Side-chain replacements in a minibinder against PhoE

The target is the broad specificity phosphatase PhoE from Pseudomonadota.

Target sequence: MSKIHLIRHGQSEFNAAYTGNGDVMIFDAPLTERGHTQAKATRHRVADLGIETVICSPLTRAIQTARHIFPSTAMHVHPETREHLAHSCDVGVPPAQLQATFPDMEFDHLPEVWWHQGPLNALGIPVEPWDVFDARIARLKAELHAWKGRPLAVVCHGHVIRGLTGITPDNCDIVELEA

Starting binder sequence: MAELTDEELDRLDFSDPADVRLSAQAVNAVPPGKLSPRAARRYAQNYYFFLYILLRTPERRESLRKAFIERFGEPAYELLMAEFDRLLAERDAQ

Folding the sequences together gives this model.
């Protein structure tokens, strides 16, 4: 069967600052210099896979990673590939801001708030309940299996890949999703 | 706030990733139950730059109010929202 390749974004500013003890309050965190380097190196690791279709999360760190790995491939920005919303870095920005940052990409299909819209905690974070996330990943899995244009690459996040495959990736790991 | 002065915090440029990191450090250094008026303004600036669209709805604003007051107290919430509403009104007037 044609492969689906799941790729976790490179190191972000949130990853670099996070100690496991509380939110570090870096919203929609971009890649670090190391993260950019990781993503550029990953381009060489996927070069021979014949990727026809690229899907990426609308979170800035994923877009930056996808643009490094697939600089000449049009990509579909898909909001359901966004991370489990647990911290500030998982809160997105409206499509108008994404369009300003990435003027050569298409964001018109995104609603103004495309991330989880729940009650805010004391830090202002709309934390996504795990049962809501699990249902989203189950739907995403079915959608990816039906997606045309194989081989398919999906640039996304740690909990998303864990939910799809049972495997916890490091930054820029490539994990295959079984059909 | 032990690592930056109030003057240094006032000069942060949110378009600069290094300054975003410094702002986050200053916010995370604030202990529960004690939020100075200056620290409340820093939370308001972060919320304005990153969360303004969510905080325009009454339901989300009310959920924040309850959680924030529990952690930091009502005077801090009043300062935070006064500054947030001031910034939002200036944006909407343009």
């Amino acid at each position: 069967m044609s492969k689906i390749h799941l790729i976790r974004h490179g190191q972000s500013e949130f990853n670099a600052a996070y100690t496991g003890n509380g939110d570090v309050m870096i919203f929609d965190a971009p890649l670090t210099e190391r993260g950019h380097t990781q993503a550029k190196a990953t381009r060489h690791r996927v070069a021979d896979l014949g990727i026809e279709t690229v899907i990426c999360s609308p979170l800035t760190r994923a877009i930056q990673t996808a643009r490094h790995i697939f600089p000449s491939t049009a990509m579909h920005v898909h909001p359901e590939t966004r991370e489990h919303l647990a911290h500030s870095c998982d809160v997105g920005v409206p499509p108008a801001q994404l369009q300003a940052t990435f003027p050569d990409m298409e964001f018109d299909h995104l609603p103004e708030v495309w991330w989880h819209q729940g009650p805010l905690n004391a830090l202002g974070i709309p934390v996504e309940p795990w049962d809501v996330f699990d249902a989203r990943i189950a739907r995403l899995k079915a959608e990816l299996h039906a997606w045309k244009g194989r081989p398919l690459a999906v640039v996304c996040h740690g909990h998303v890949i864990r939910g799809l495959t049972g495997i916890t990736p490091d930054n820029c790991d490539i994990v295959e999703l079984e059909a | 706030m032990a690592e930056l002065t109030d003057e240094e915090l006032d000069r942060l440029d949110f378009s600069d990733p290094a300054d975003v990191r410094l702002s986050a450090q200053a916010v995370n250094a604030v202990p529960p139950g004690k939020l100075s008026p200056r620290a409340a303004r820093r939370y308001a600036q972060n919320y304005y730059f990153f969360l303004y669209i969510l905080l325009r709805t009454p339901e989300r604003r009310e959920s924040l109010r309850k959680a924030f007051i529990e952690r930091f107290g009502e005077p801090a919430y009043e300062l935070l929202m006064a500054e947030f509403d001031r910034l939002l009104a200036e944006r909407d007037a343009q």

All structures and binding outcomes here are computed predictions, not measurements.

1. Leu54→Lys + Leu55→Glu ranks worse than the starting binder, our first template. Two hydrophobic side chains in binder helix 3 become charged. Neither version is placed reliably on the target, so contacts cannot explain the difference.

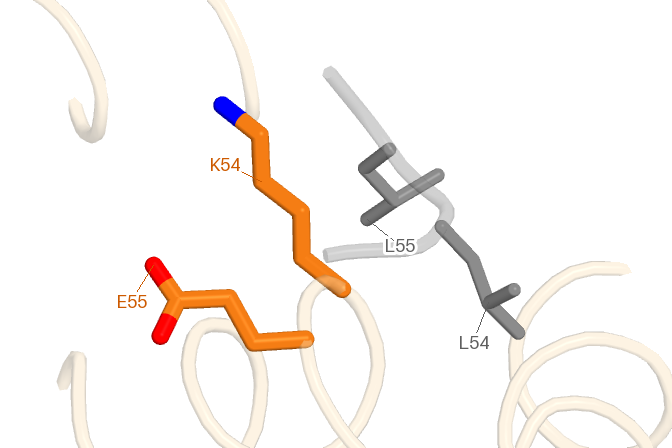
Leu54→Lys + Leu55→Glu, with the old binder overlaid on the new pose: old side chains are gray, new ones orange, and target residues, blue elsewhere, are too distant to draw. Throughout, dashed lines are the polar contacts of just the one model drawn; the discussion ignores those that don't recur across predictions.

2. Leu80→Tyr comes out far ahead in the prediction and becomes the template. The binder now has a well-defined position on the target, yet the tyrosine, in helix 5, makes no consistent contact with it. The benefit may be indirect, perhaps through the binder's own packing.

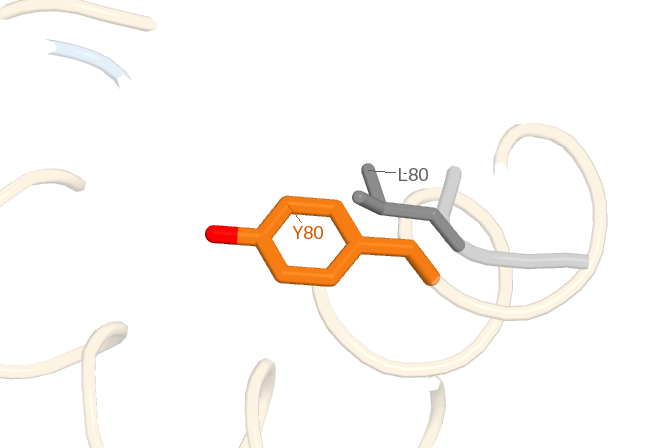
Leu80→Tyr, with no target residue near enough to draw.

3. Ala24→Tyr + Phe50→Leu is strongly disfavored by the calculation. In helix 2, alanine fits against target Val24 and Met25, whereas tyrosine meets only Met25. In helix 3, position 50 keeps target Phe27 but loses Val93. Excess bulk at one site or shorter reach at the other could be responsible.

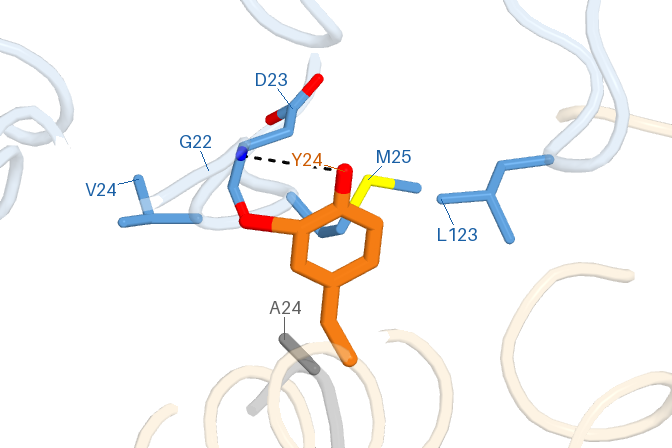
Ala24→Tyr near target Val24 and Met25, with the old binder overlaid on the new pose.

4. With Val27→Trp + Ser63→Trp, predicted binding is greatly reduced. Binder Val27 only grazes target Met25, but Ser63, in helix 4, rests against target Pro119 and hydrogen-bonds to the backbone of Leu120. The candidate has no reliable placement, suggesting that at least one large ring does not fit.

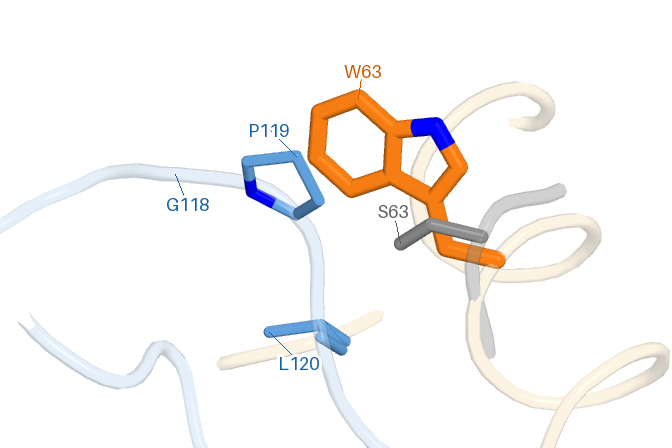
Ser63→Trp with target Gly118, Pro119 and Leu120.

5. Leu51→Phe ranks far worse. This helix 3 position keeps target Phe27 and Gly124 and adds Ile125, but binder Phe50 loses target Val93, and binder Leu54 loses target Pro126. The larger side chain probably shifts the helix at its neighbors' expense.

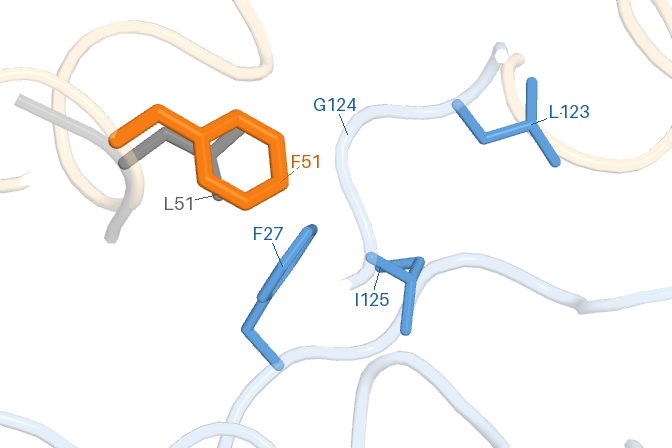
Leu51→Phe with target Phe27, Gly124 and Ile125.

6. The modelled interaction gets weaker with Phe50→Met. Both side chains touch target Phe27 and Val93, so the contacts alone do not explain it. A rigid aromatic ring may cover this hydrophobic patch better than a flexible chain.

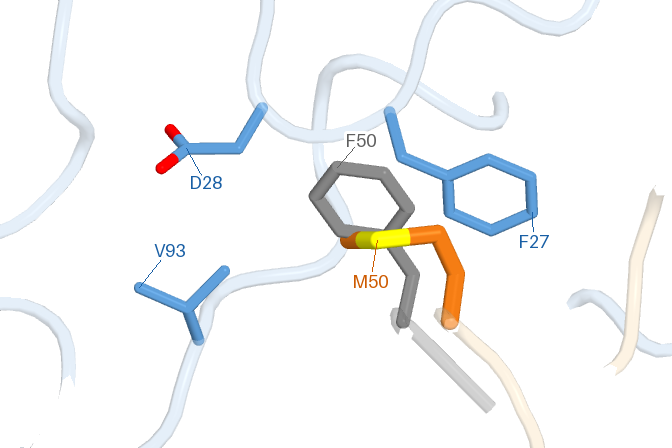
Phe50→Met with target Phe27, Asp28 and Val93.

7. Phe49→His + Ser63→Ala falls far behind in the prediction. In helix 3, phenylalanine lies against target Gln97, which histidine hardly reaches. Alanine keeps target Pro119 but, lacking a hydroxyl, loses the hydrogen bond to the Leu120 backbone. Either loss could matter.

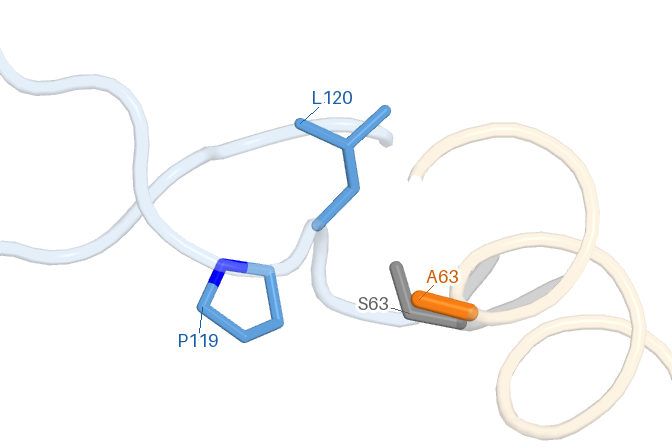
Ser63→Ala with target Pro119 and Leu120.

8. The calculation heavily disfavors Arg71→Gly. The arginine, in helix 4, leans on target Ala122; with glycine, the binder's placement becomes uncertain. Glycine both removes the side chain and tends to destabilize helices, and either effect may contribute.

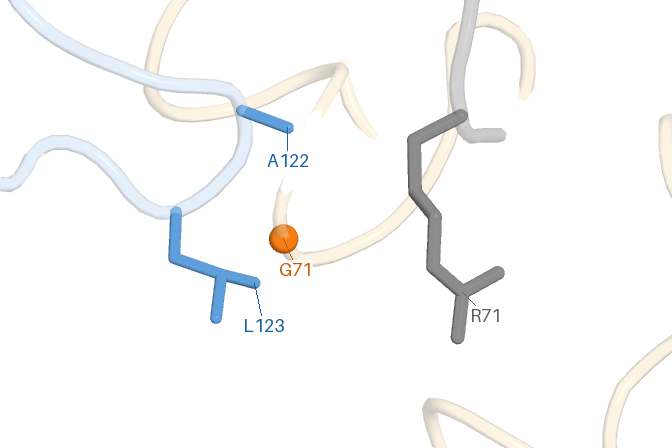
Arg71→Gly near target Ala122 and Leu123, with the candidate overlaid on the template's pose.

9. Leu55→His sharply reduces predicted binding. Leucine makes a hydrophobic contact with target Leu120, while the histidine candidate finds no dependable placement. The site seems to prefer a nonpolar partner, which is also consistent with candidate 1.

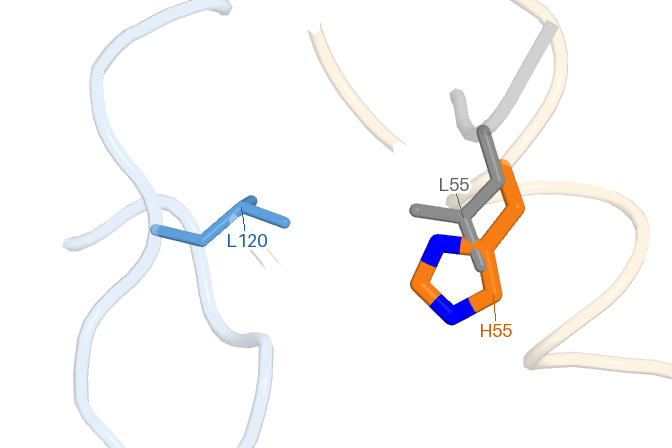
Leu55→His with target Leu120.

10. Val20→Leu improves predicted binding and joins Tyr80 in the template. Valine, in helix 2, has no lasting contact with the target, whereas leucine meets target Ile26. One extra carbon plausibly supplies the reach to pair two hydrophobic side chains.

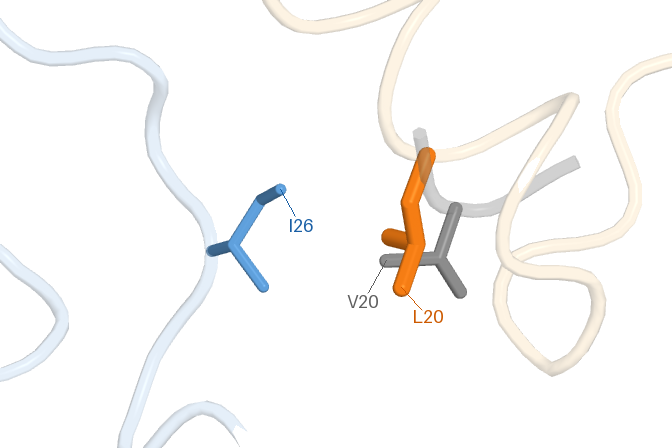
Val20→Leu with target Ile26.

11. Asn28→Gln + Arg60→Gln ranks worse. Position 28, in helix 2, keeps its hydrogen bond to the target Asp23 backbone and adds packing against Asp23 and Leu123. Position 60, in helix 4, trades hydrogen bonds to the backbone and side chain of target Gln117 for bonding to the Gly118 backbone. Binder Leu51 also loses target Phe27 and Gly124. The new contacts apparently fail to compensate, though neither replacement can be singled out.

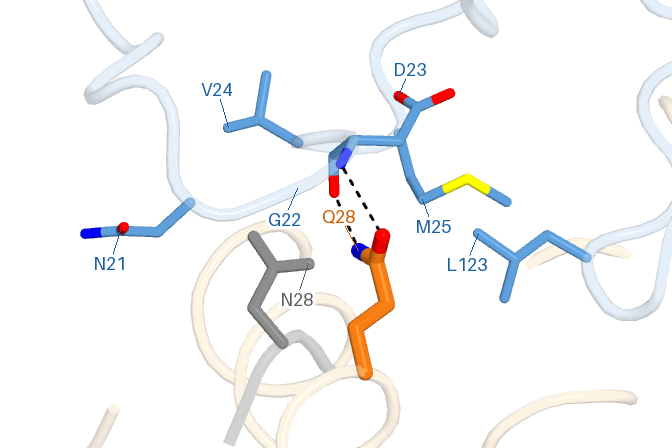
Asn28→Gln with target residues including Asp23 and Leu123.

12. With Asn28→Arg + Leu51→Phe, the modelled interaction gets much weaker. Arginine loses the hydrogen bond to the target Asp23 backbone and only brushes that loop. Position 51 retains its partners, but binder Ile53 loses target Trp115. Since phenylalanine alone is costly in candidate 5, arginine's share is unclear.

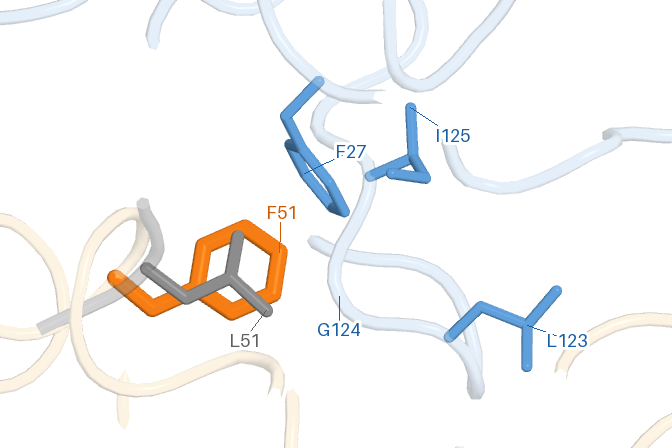
Leu51→Phe with target Phe27, Leu123, Gly124 and Ile125.

13. Arg21→Leu + Phe50→Tyr is favored by the calculation, and both replacements enter the template. Position 21, in helix 2, gives up a salt bridge to target Glu13, keeps Ala17 and gains Val24. Tyrosine preserves the aromatic packing against target Phe27 and Val93. Hydrophobic contact may outweigh the salt bridge, but the gain could come from either replacement.

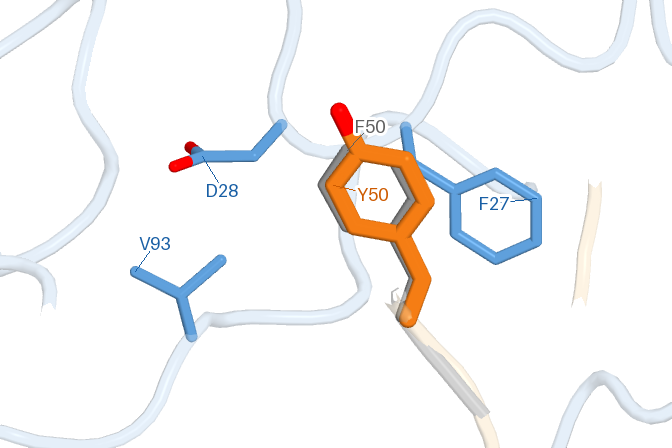
Phe50→Tyr with target Phe27, Asp28 and Val93.

14. Tyr50→Phe + Leu51→Ile comes out behind in the prediction. Position 50 loses target Val93, while isoleucine keeps target Phe27 and Gly124. Phenylalanine does reach Val93 in earlier templates, so the β-branched isoleucine may be altering its neighbor's fit, although the missing hydroxyl could also matter.

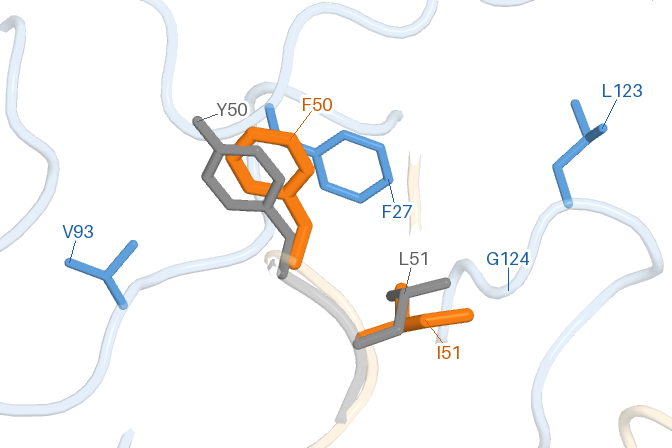
Tyr50→Phe + Leu51→Ile with target Phe27, Val93 and Gly124.

15. Predicted binding is much reduced by Tyr48→Pro. Neither residue consistently touches the target, but proline lacks the backbone NH a helix needs and probably distorts helix 3. In keeping with this, binder Phe49 loses target Gln97, and binder Ile53 loses target Trp115.

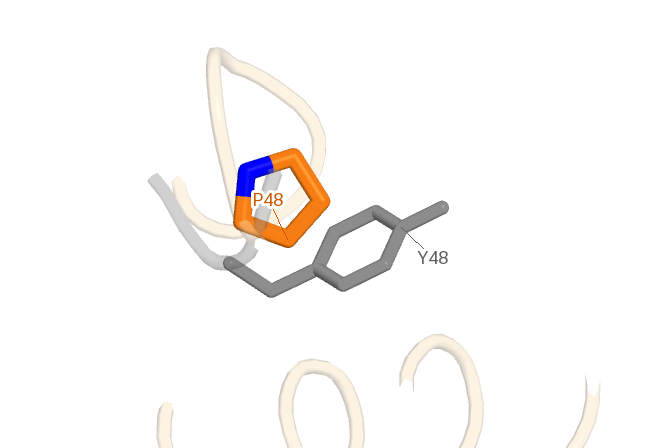
Tyr48→Pro, with no target residue close enough to show.

16. Leu54→Tyr ranks far worse. Leucine sits against target Trp115 and Pro126. Tyrosine keeps Pro126, reaches target Val113, Gln117 and Leu120, and hydrogen-bonds to the Gly118 backbone. However, both it and binder Ile53 lose target Trp115, and binder Arg60 and Ser63 lose part of their hold on the same loop. The larger ring seems to gain its contacts by disturbing others.

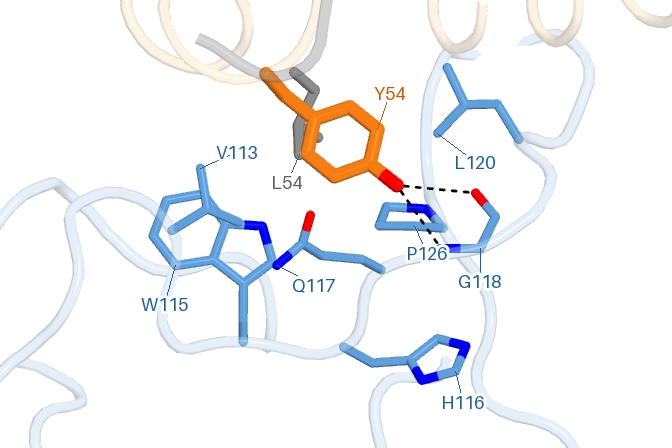
Leu54→Tyr with target residues including Trp115, Gly118 and Pro126.

The best design overall is candidate 13, which carries Val20→Leu + Arg21→Leu + Phe50→Tyr + Leu80→Tyr and ranks far better than the start in the prediction.

Final binder sequence: MAELTDEELDRLDFSDPADLLLSAQAVNAVPPGKLSPRAARRYAQNYYFYLYILLRTPERRESLRKAFIERFGEPAYELYMAEFDRLLAERDAQ

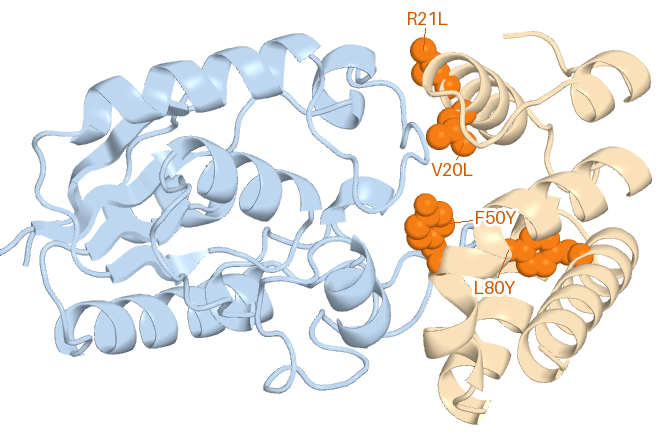
The final complex, with the target pale blue, the binder pale orange and side chains that differ from the start as orange spheres.

The predictions favor a binder that lays closely fitted hydrophobic side chains against a site made mostly of target loops. In helix 3, this means an aromatic ring at 50 for target Phe27 and Val93, leucine at 51 for Phe27 and Gly124, and leucine at 54 for Trp115 and Pro126, with leucine also preferred at 55. In helix 2, the best design offers leucine at 20 to target Ile26, leucine at 21 to Ala17 and Val24, and a small alanine at 24 to Val24 and Met25.

Polar contacts accompany this packing: binder Asn28, Arg60 and Ser63 hydrogen-bond to the target backbone at Asp23, Gln117 and Leu120, and binder Arg56 forms a salt bridge with target Glu112, though none is tested alone. Tyrosine at binder position 80 is strongly favored despite lacking a consistent target contact.

The predictions argue against aromatic bulk at binder positions 51 and 54, polar residues at 55, and helix breakers at 48 and 71. They tend to favor an added contact only when the surrounding fit survives it.